# Fitting a minibinder to a helical patch on a haloacid dehalogenase

A phenylalanine sits amid a patch of helices on the haloacid dehalogenase from Photobacterium, with nonpolar and charged side chains around it. This patch is the site for a 67-residue minibinder. All structures here are computed, as is every verdict on whether a change strengthens, weakens or preserves binding.

Target sequence: MQAVCFDFDGTLVDSEVFHAGNWSQYFARYGVEVSPADFLKEFAGVPWEKVAAAFHEAHGLAHCPTITVRDMEALTFDALVAGLMPVRPGAEDMIKQLHGSLPLAVVTGAPRHYVEGILGKLGWLAYFDHIVCGEDVISNKPSPDIYLLACERLGLPTDKVVAIEDSETGAQSAHSAGLRLVVVNDLHSVGVGKTNYRYPTLTHASQHQSDWLVA

Starting binder: MSSFYEEFLEKLKERLDEEDYEFFESMFDKAKESGIPGFLEYAFHNALNFIKYEDPEFYEELMKKFR

Co-folded model of the target and the binder:
């Protein structure tokens, strides 16, 4: 294999845990105890406007839910600037080990400013030869287009590039593009039928790196 | 690039109430202090997203000028 493309959210950083923790802190200000785990169970993938509306309805808050969304955006931004985004286990070690040996890319549906801000704060920006973001394509994951664009920018055929993903949506995107797929998720069902390179974490994937990286 | 964000903030100040303007100005100040260029873009898109929902006419005006 001649390059590695990393998904961002859930693969390099634990953004769902980050946001769940921030919402849990916010709820605590109103005497509402919702653990980050319980937040994820109920609200993972739910737009913040709907989370705020549900919070206000459940607790009889008279204020407009848009004020809650604004407060959460400020809290989240302060946490990002403070460097509080959790990294996934093994992410930094793998990036540092592979950097200089072969080209690395980030391939994400997330906005460029979000990804570059966080990578800049982590000091990881210089490790990546390319960052391909949601605004670079018309159709986001599960469309193959974002991975096809990444391979074009790398100047490599799709069968020489590895994609590392944590989600079924991202796994479908990389698989449909013809990349070698590695899945990192505790749920062993993610990527079934698309790859045999399935690991709980990047630490485990690194321990088996010769299986998926060496042609 | 600082001229771009300074001009944008001047437009916000002309149209937004004092509390909303100070909120976004504070985000830009923190982004500048961070030294991370991506956080300036973050603050910019956050303000645009707020305005898109609160004042769609102003949003369209801003998009014509600041794309």
């Amino acid at each position: 294999m001649q390059a590695v493309c990393f998904d961002f959210d859930g693969t390099l950083v634990d953004s769902e845990v980050f946001h769940a923790g921030n919402w849990s802190q916010y709820f605590a200000r109103y005497g509402v105890e919702v653990s980050p785990a319980d937040f994820l169970k109920e609200f993972a993938g739910v737009p913040w406007e709907k989370v705020a509306a549900a919070f206000h309805e459940a607790h009889g808050l008279a204020h407009c839910p848009t004020i809650t969304v604004r407060d959460m955006e400020a809290l989240t931004f302060d946490a990002l600037v403070a460097g509080l985004m959790p990294v996934r286990p093994g992410a930094e070690d793998m990036i540092k080990q592979l950097h200089g040996s072969l080209p690395l890319a980030v391939v994400t549906g997330a906005p460029r400013h979000y990804v570059e801000g966080i990578l800049g704060k982590l000091g990881w920006l210089a490790y990546f030869d390319h960052i391909v973001c949601g605004e670079d394509v018309i159709s986001n994951k599960p469309s193959p287009d974002i991975y096809l664009l990444a391979c074009e920018r790398l100047g490599l055929p799709t069968d020489k590039v590895v994609a590392i993903e944590d989600s079924e949506t991202g796994a479908q995107s990389a698989h449909s593009a013809g990349l070698r797929l590695v899945v990192v998720n505790d749920l062993h069902s993610v990527g079934v039928g698309k790859t045999n390179y399935r690991y709980p974490t990047l630490t485990h994937a690194s321990q088996h790196q010769s299986d998926w990286l060496v042609a | 690039m600082s001229s771009f964000y300074e001009e944008f903030l001047e437009k916000l100040k002309e149209r937004l109430d004092e509390e909303d303007y100070e909120f976004f100005e504070s985000m830009f100040d923190k982004a500048k202090e961070s030294g991370i260029p991506g956080f300036l873009e973050y603050a910019f898109h956050n303000a645009l997203n707020f305005i898109k929902y609160e004042d769609p006419e102003f949003y369209e005006e801003l998009m014509k000028k600041f794309r």

That phenylalanine is the target's F77. The binder approaches it with helix 2, helix 3 and the loop between them. Each design makes one replacement in the current lead, which is initially the starting binder, and is compared with that lead.

## Design 1: E41V

What happens when valine replaces the binder's E41, in helix 3?

Result: Predicted binding is reduced. E41 lies against the target's H113, whereas with valine the binder cannot be placed reliably. A short, branched side chain may suit this helical position poorly, but there are no dependable new contacts to confirm that.

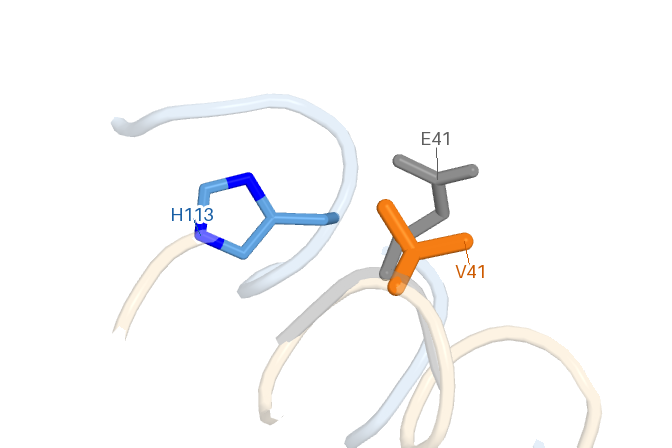
E41V beside the target's H113, with the old side chain gray, the new one orange and target residues blue, as in all the close-ups. Here and below, any dashes link polar atoms that lie close in one sampled model; the text counts only contacts that most of the models share.

## Design 2: Y42F

Does it matter if the binder's Y42, in helix 3, loses its hydroxyl and becomes phenylalanine?

Result: The design comes out behind in the prediction. Y42 nestles among the target's F77, L80, H113 and Y114. Phenylalanine keeps the ring, yet the binder's position becomes uncertain. The tyrosine shows no hydrogen bond to the target, so the contacts leave this loss unexplained.

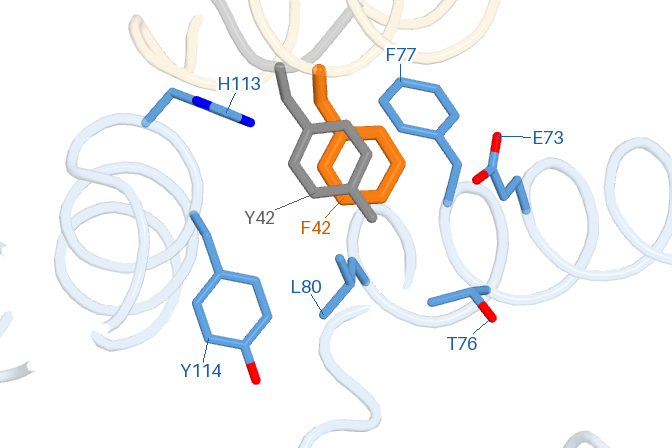
Y42F with the target's E73, T76, F77, L80, H113 and Y114.

## Design 3: Y42D

How does aspartate fare in place of the same tyrosine?

Result: Predicted binding is weaker, and again no dependable arrangement of the complex emerges. Aspartate removes the ring that meets the target's F77, L80, H113 and Y114 and brings a charge into largely nonpolar surroundings, which is probably costly. The starting binder remains the current lead.

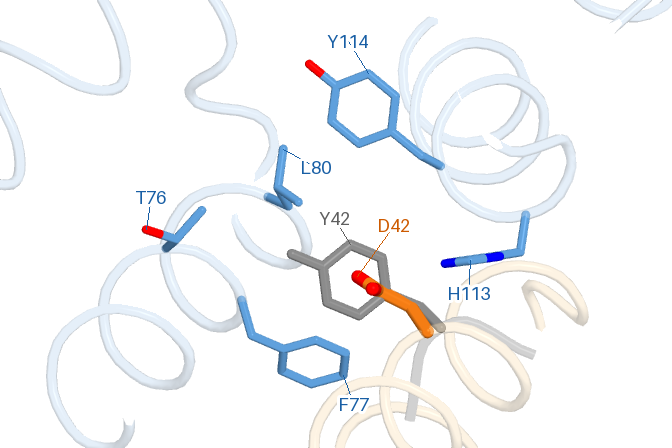
Y42D with the target's T76, F77, L80, H113 and Y114.

## Design 4: F39L

What follows from putting leucine at the binder's F39, early in helix 3?

Result: The replacement is computed to be unfavorable. F39 spans the target's F77, L80, V81, G117 and K121, while the leucine design has no well-defined placement. Leucine is also hydrophobic, but it is smaller and lacks a flat face, so it may fill this space less well.

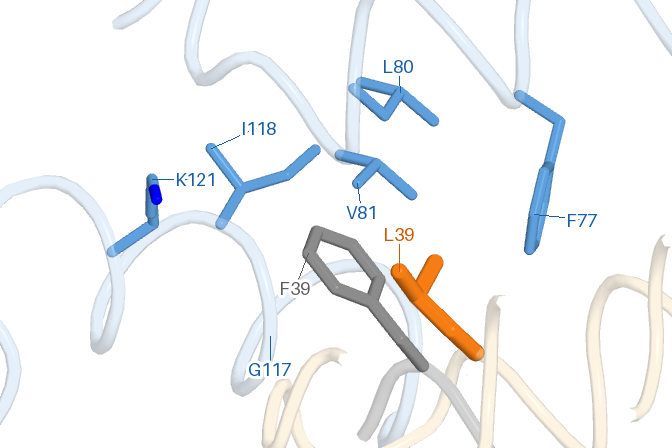
F39L with the target's F77, L80, V81, G117, I118 and K121.

## Design 5: F39W

And what if F39 becomes the larger tryptophan?

Result: This too is a predicted loss, with the binder's position left in doubt. The double ring may be too bulky for the space between the target's F77 and G117. Since a smaller and a larger side chain both fall behind, the site appears to select for shape as well as hydrophobicity.

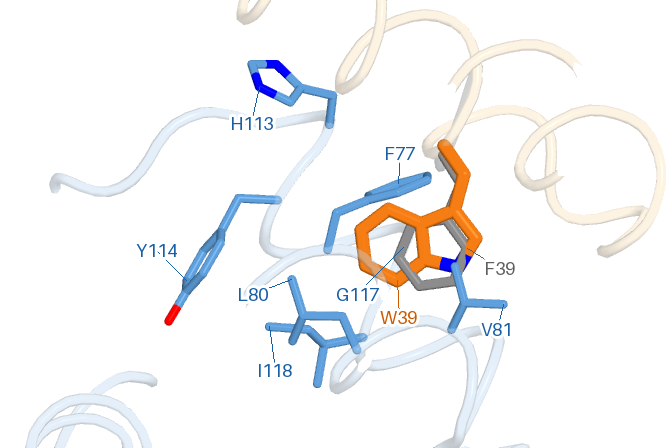
F39W with the target's F77, L80, V81, H113, Y114, G117 and I118.

## Design 6: M27Q

What is the effect of exchanging the binder's M27, in helix 2, for glutamine?

Result: Predicted binding is much stronger. Glutamine rests against the target's F77 just as methionine does, and the contacts change elsewhere. The binder's F24 now meets the target's R70, the binder's A43 meets F77, and the hydrogen bond to the target's E73 passes from the binder's N46 to its N49.

Glutamine is similar to methionine in length but has a polar tip, which may let both helices settle a little differently on the target. M27Q is carried forward in the current lead.

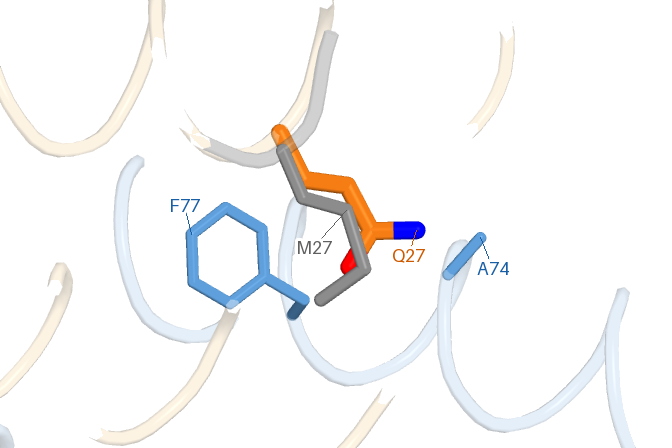
M27Q with the target's A74 and F77.

## Design 7: Y53E

How does the design respond to glutamate at the binder's Y53, late in helix 3?

Result: Predicted binding is reduced. The tyrosine forms a hydrogen bond with the target's E49, whereas glutamate places a second negative charge near that residue. The bond from the binder's N49 to the target's E73 also disappears. Trading a hydrogen bond for repulsion is the likely cost.

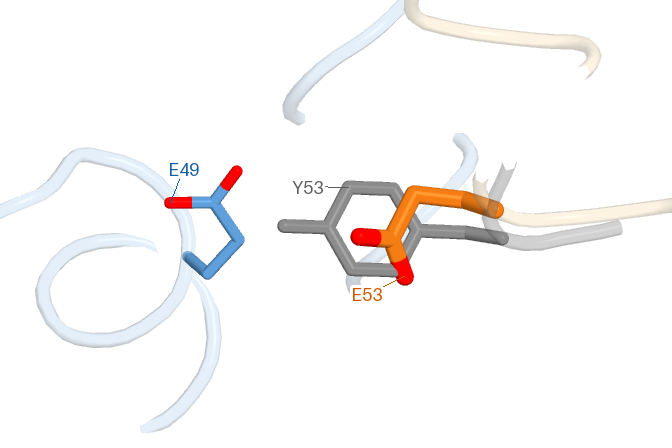
Y53E with the target's E49.

## Design 8: I36A

What comes of trimming the binder's I36, in the loop, to alanine?

Result: The design falls behind in the prediction. Isoleucine covers the target's G120 and K121, while alanine reaches only G120. A new contact between the binder's P37 and the target's L125 evidently does not compensate. Lysine has a long hydrocarbon stem, and a sizeable nonpolar side chain is probably needed to lie along it.

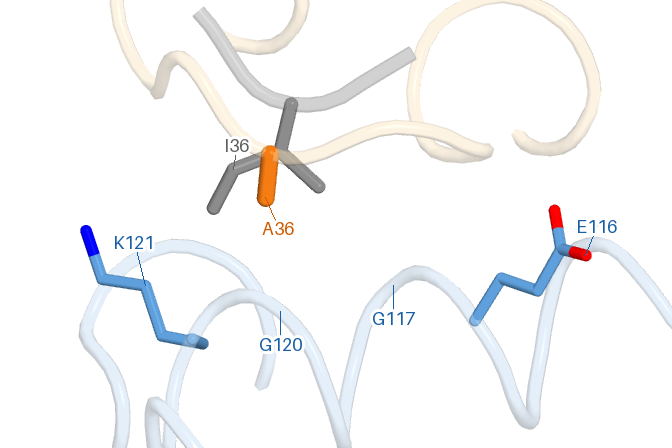
I36A with the target's E116, G117, G120 and K121.

## Design 9: N46T

How does threonine perform in place of the binder's N46, in helix 3?

Result: The predicted loss is large. In the current lead, N46 only grazes the target's E73 and F77, yet with threonine the complex cannot be modelled with confidence. Such light contacts do not explain the drop. Threonine branches close to the backbone, so it might strain the helix or crowd its neighbors.

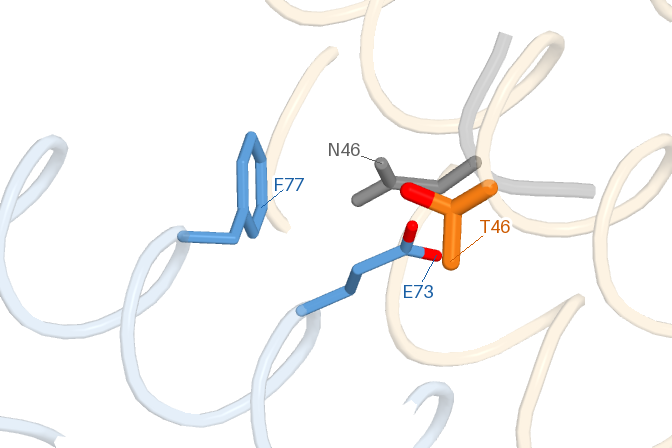
N46T with the target's E73 and F77.

## Design 10: N49Y

What happens when the binder's N49, also in helix 3, becomes tyrosine?

Result: Predicted binding is far weaker. Asparagine donates a hydrogen bond to the target's E73, while the longer tyrosine bonds to the target's E49 instead. The two bonds are apparently not interchangeable. The short amide may hold helix 3 close to E73 in a way that a bulky ring cannot.

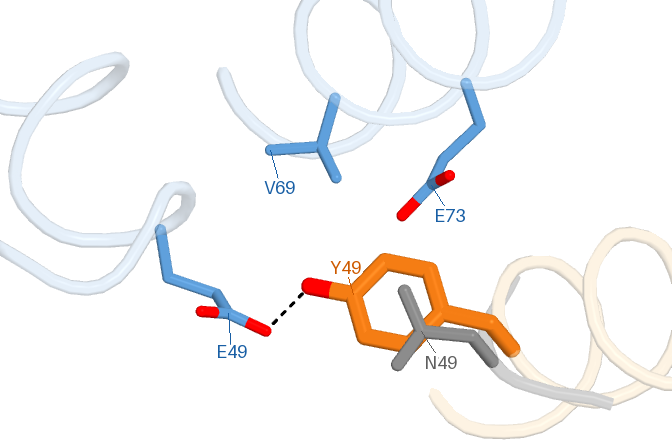
N49Y with the target's E49, V69 and E73.

## Design 11: H45V

What does valine do at the binder's H45, midway along helix 3?

Result: The replacement is computed to be unfavorable. Valine still touches the target's H113, as histidine does. However, the binder's F24 loses contact with the target's R70, and the binder's N49 loses its hydrogen bond to E73. The histidine ring may help set the angle of the binder, so that replacing it loosens distant contacts.

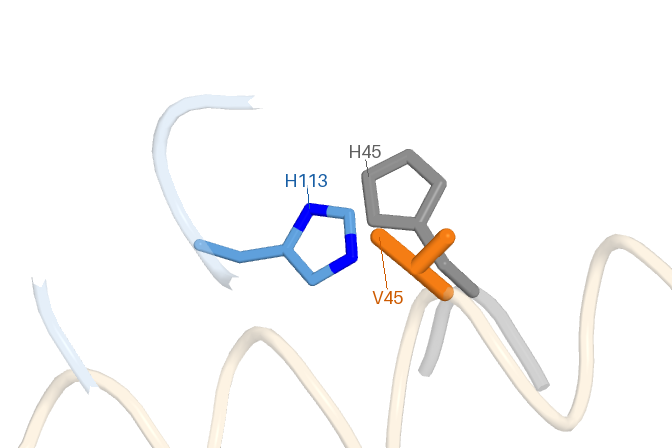
H45V with the target's H113.

## Design 12: G38A

What is the effect of adding a methyl group at the binder's G38, near the start of helix 3?

Result: The design comes out far ahead in the prediction. Glycine only brushes the target's H113 and G117, whereas alanine sits against the target's E116. The binder's N49 also fits more closely against E73. The methyl probably fills a small gap, and because alanine favors helices more than glycine does, it may also steady the turn bearing the binder's F39. The current lead now carries M27Q and G38A.

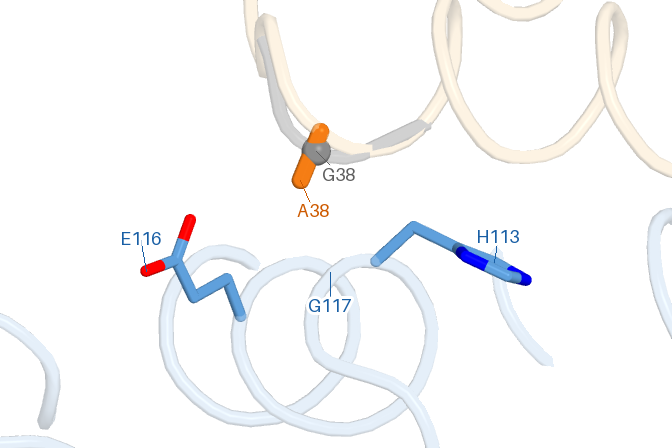
G38A with the target's H113, E116 and G117.

## Design 13: F23D

How does aspartate compare with the binder's F23, in helix 2?

Result: Predicted binding is weaker. The phenylalanine lies over the target's R70 and A74. Aspartate forms a salt bridge with R70, but it also comes near the negative charge of the target's D71, and the binder's N49 sits less snugly against E73. The salt bridge seems not to repay the lost nonpolar contact and the added repulsion.

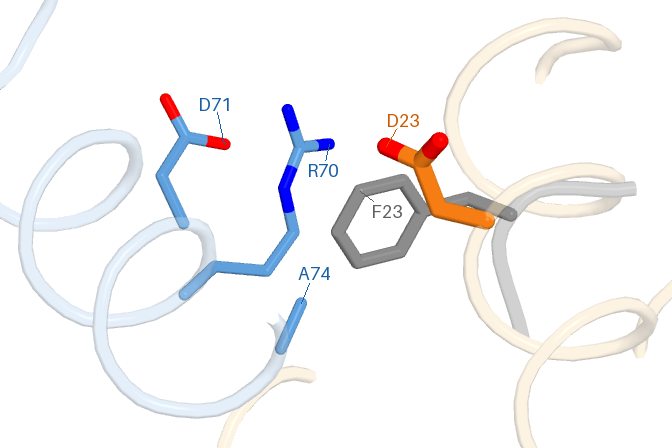
F23D with the target's R70, D71 and A74.

## Design 14: D20T

What follows when threonine replaces the binder's D20, in helix 2?

Result: Predicted binding is essentially unchanged. D20 forms a salt bridge with the target's R70, while threonine makes no lasting contact with the target. Exposed salt bridges often contribute little because water competes for both charges, which may be the case here. The current lead keeps D20.

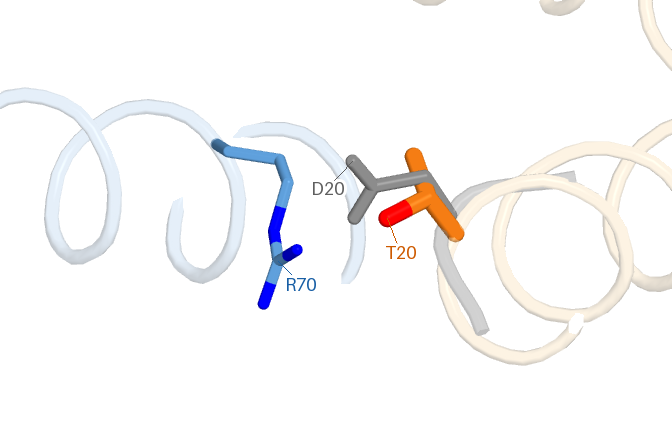
D20T with the target's R70.

## Design 15: E54P

What does proline do in place of the binder's E54, late in helix 3?

Result: It brings a predicted loss. E54 leans on the target's T66, a contact that proline does not maintain, and the binder's Q27 also loses touch with the target's A74. Proline cannot donate a backbone hydrogen bond, so it may distort the helix as well as remove a contact.

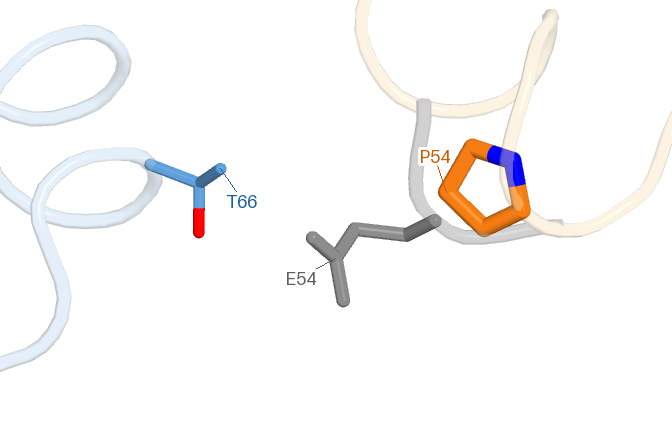
E54P with the target's T66.

## Design 16: Y42F

How does Y42F fare in a binder that now carries M27Q and G38A?

Result: Predicted binding is about the same. Phenylalanine keeps the tyrosine's contacts with the target's F77, L80, H113 and Y114, and the binder's K30 gains one with F77. The ring seems sufficient here, although the same replacement is unfavorable in design 2. Perhaps the more securely seated binder tolerates a change that unsettles the starting one. The current lead retains Y42.

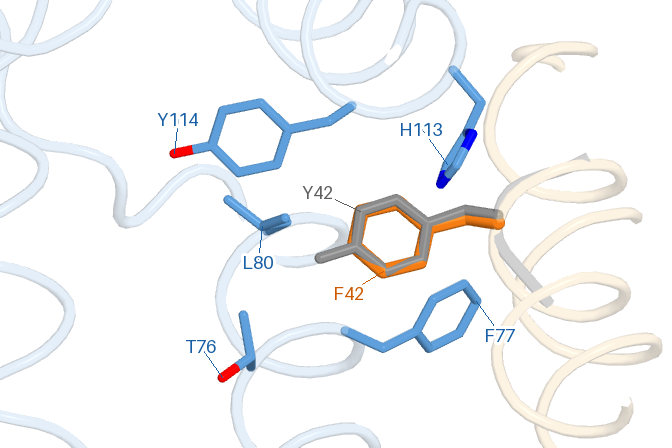
Y42F with the target's T76, F77, L80, H113 and Y114.

## Design 17: D20N

What if the binder's D20 becomes its neutral counterpart, asparagine?

Result: The design is roughly level in the prediction. The salt bridge to the target's R70 becomes a hydrogen bond, and the binder's N49 loses some of its close fit against E73. Together with D20T, this suggests that the charge at position 20 is dispensable. The current lead stays as it is.

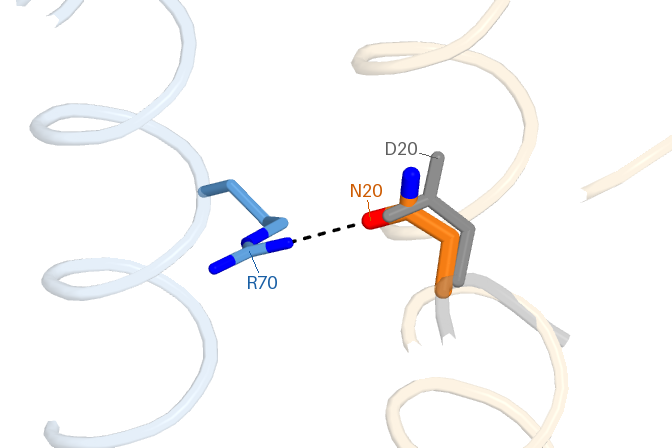
D20N with the target's R70.

## Design 18: E41H

How does histidine fare at the binder's E41, in helix 3?

Result: Predicted binding holds about steady. Histidine lies against the target's H113 as glutamate does, and the binder's Y53 gains a contact with the target's T66. Position 41 therefore seems not to need a negative charge. Valine falls behind there in design 1, but in the starting binder, so either the side chain or the background could explain the difference. E41H is not carried forward.

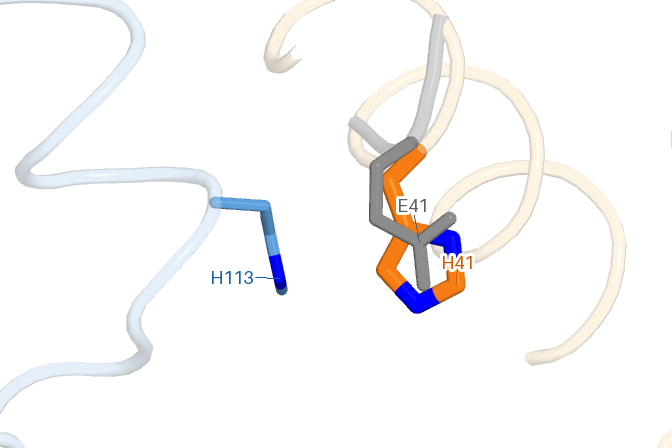
E41H with the target's H113.

## What this target wants from a binder

The best design overall is design 12, which combines M27Q and G38A. Its predicted binding is much stronger than that of the starting binder, and its interface is modelled with confidence.

Final binder: MSSFYEEFLEKLKERLDEEDYEFFESQFDKAKESGIPAFLEYAFHNALNFIKYEDPEFYEELMKKFR

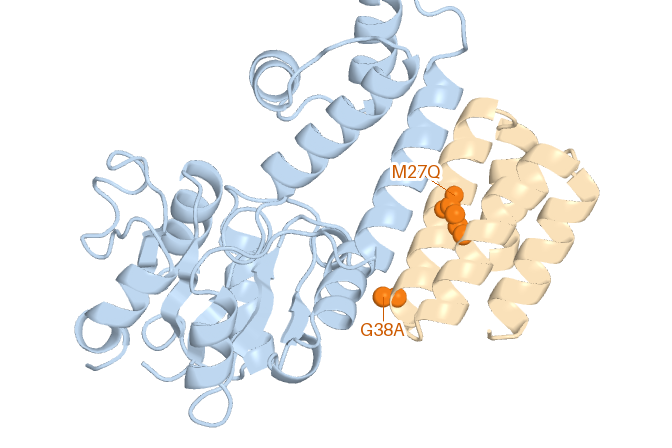
The whole final complex, with the target pale blue, the binder pale orange and the side chains that differ from the start shown as orange spheres.

The predictions favor an aromatic center against the target's F77 and L80. At binder position 39, phenylalanine is preferred to both leucine and tryptophan. Position 42 suits tyrosine, with phenylalanine matching it only in the improved binder. Around this center, the large predicted gains come from glutamine at 27, beside the target's A74 and F77, and alanine at 38, against the target's E116.

Farther out, the predictions favor keeping the binder's F23 over the target's R70 and A74, its I36 along K121, its H45 beside H113 and its E54 against T66. The target's acidic residues are well served by neutral hydrogen-bond donors, with the binder's N49 paired to E73 and its Y53 to the target's E49. The binder's N46 is worth keeping despite its light contact, while positions 20 and 41 allow some latitude.

The predictions disfavor aspartate in the aromatic center, negative charges near the target's E49 or D71, a shortened side chain at 36 and a bulky ring at 49. They also disfavor proline at 54 and each of the branched replacements tried along helix 3: valine at 41 or 45, and threonine at 46.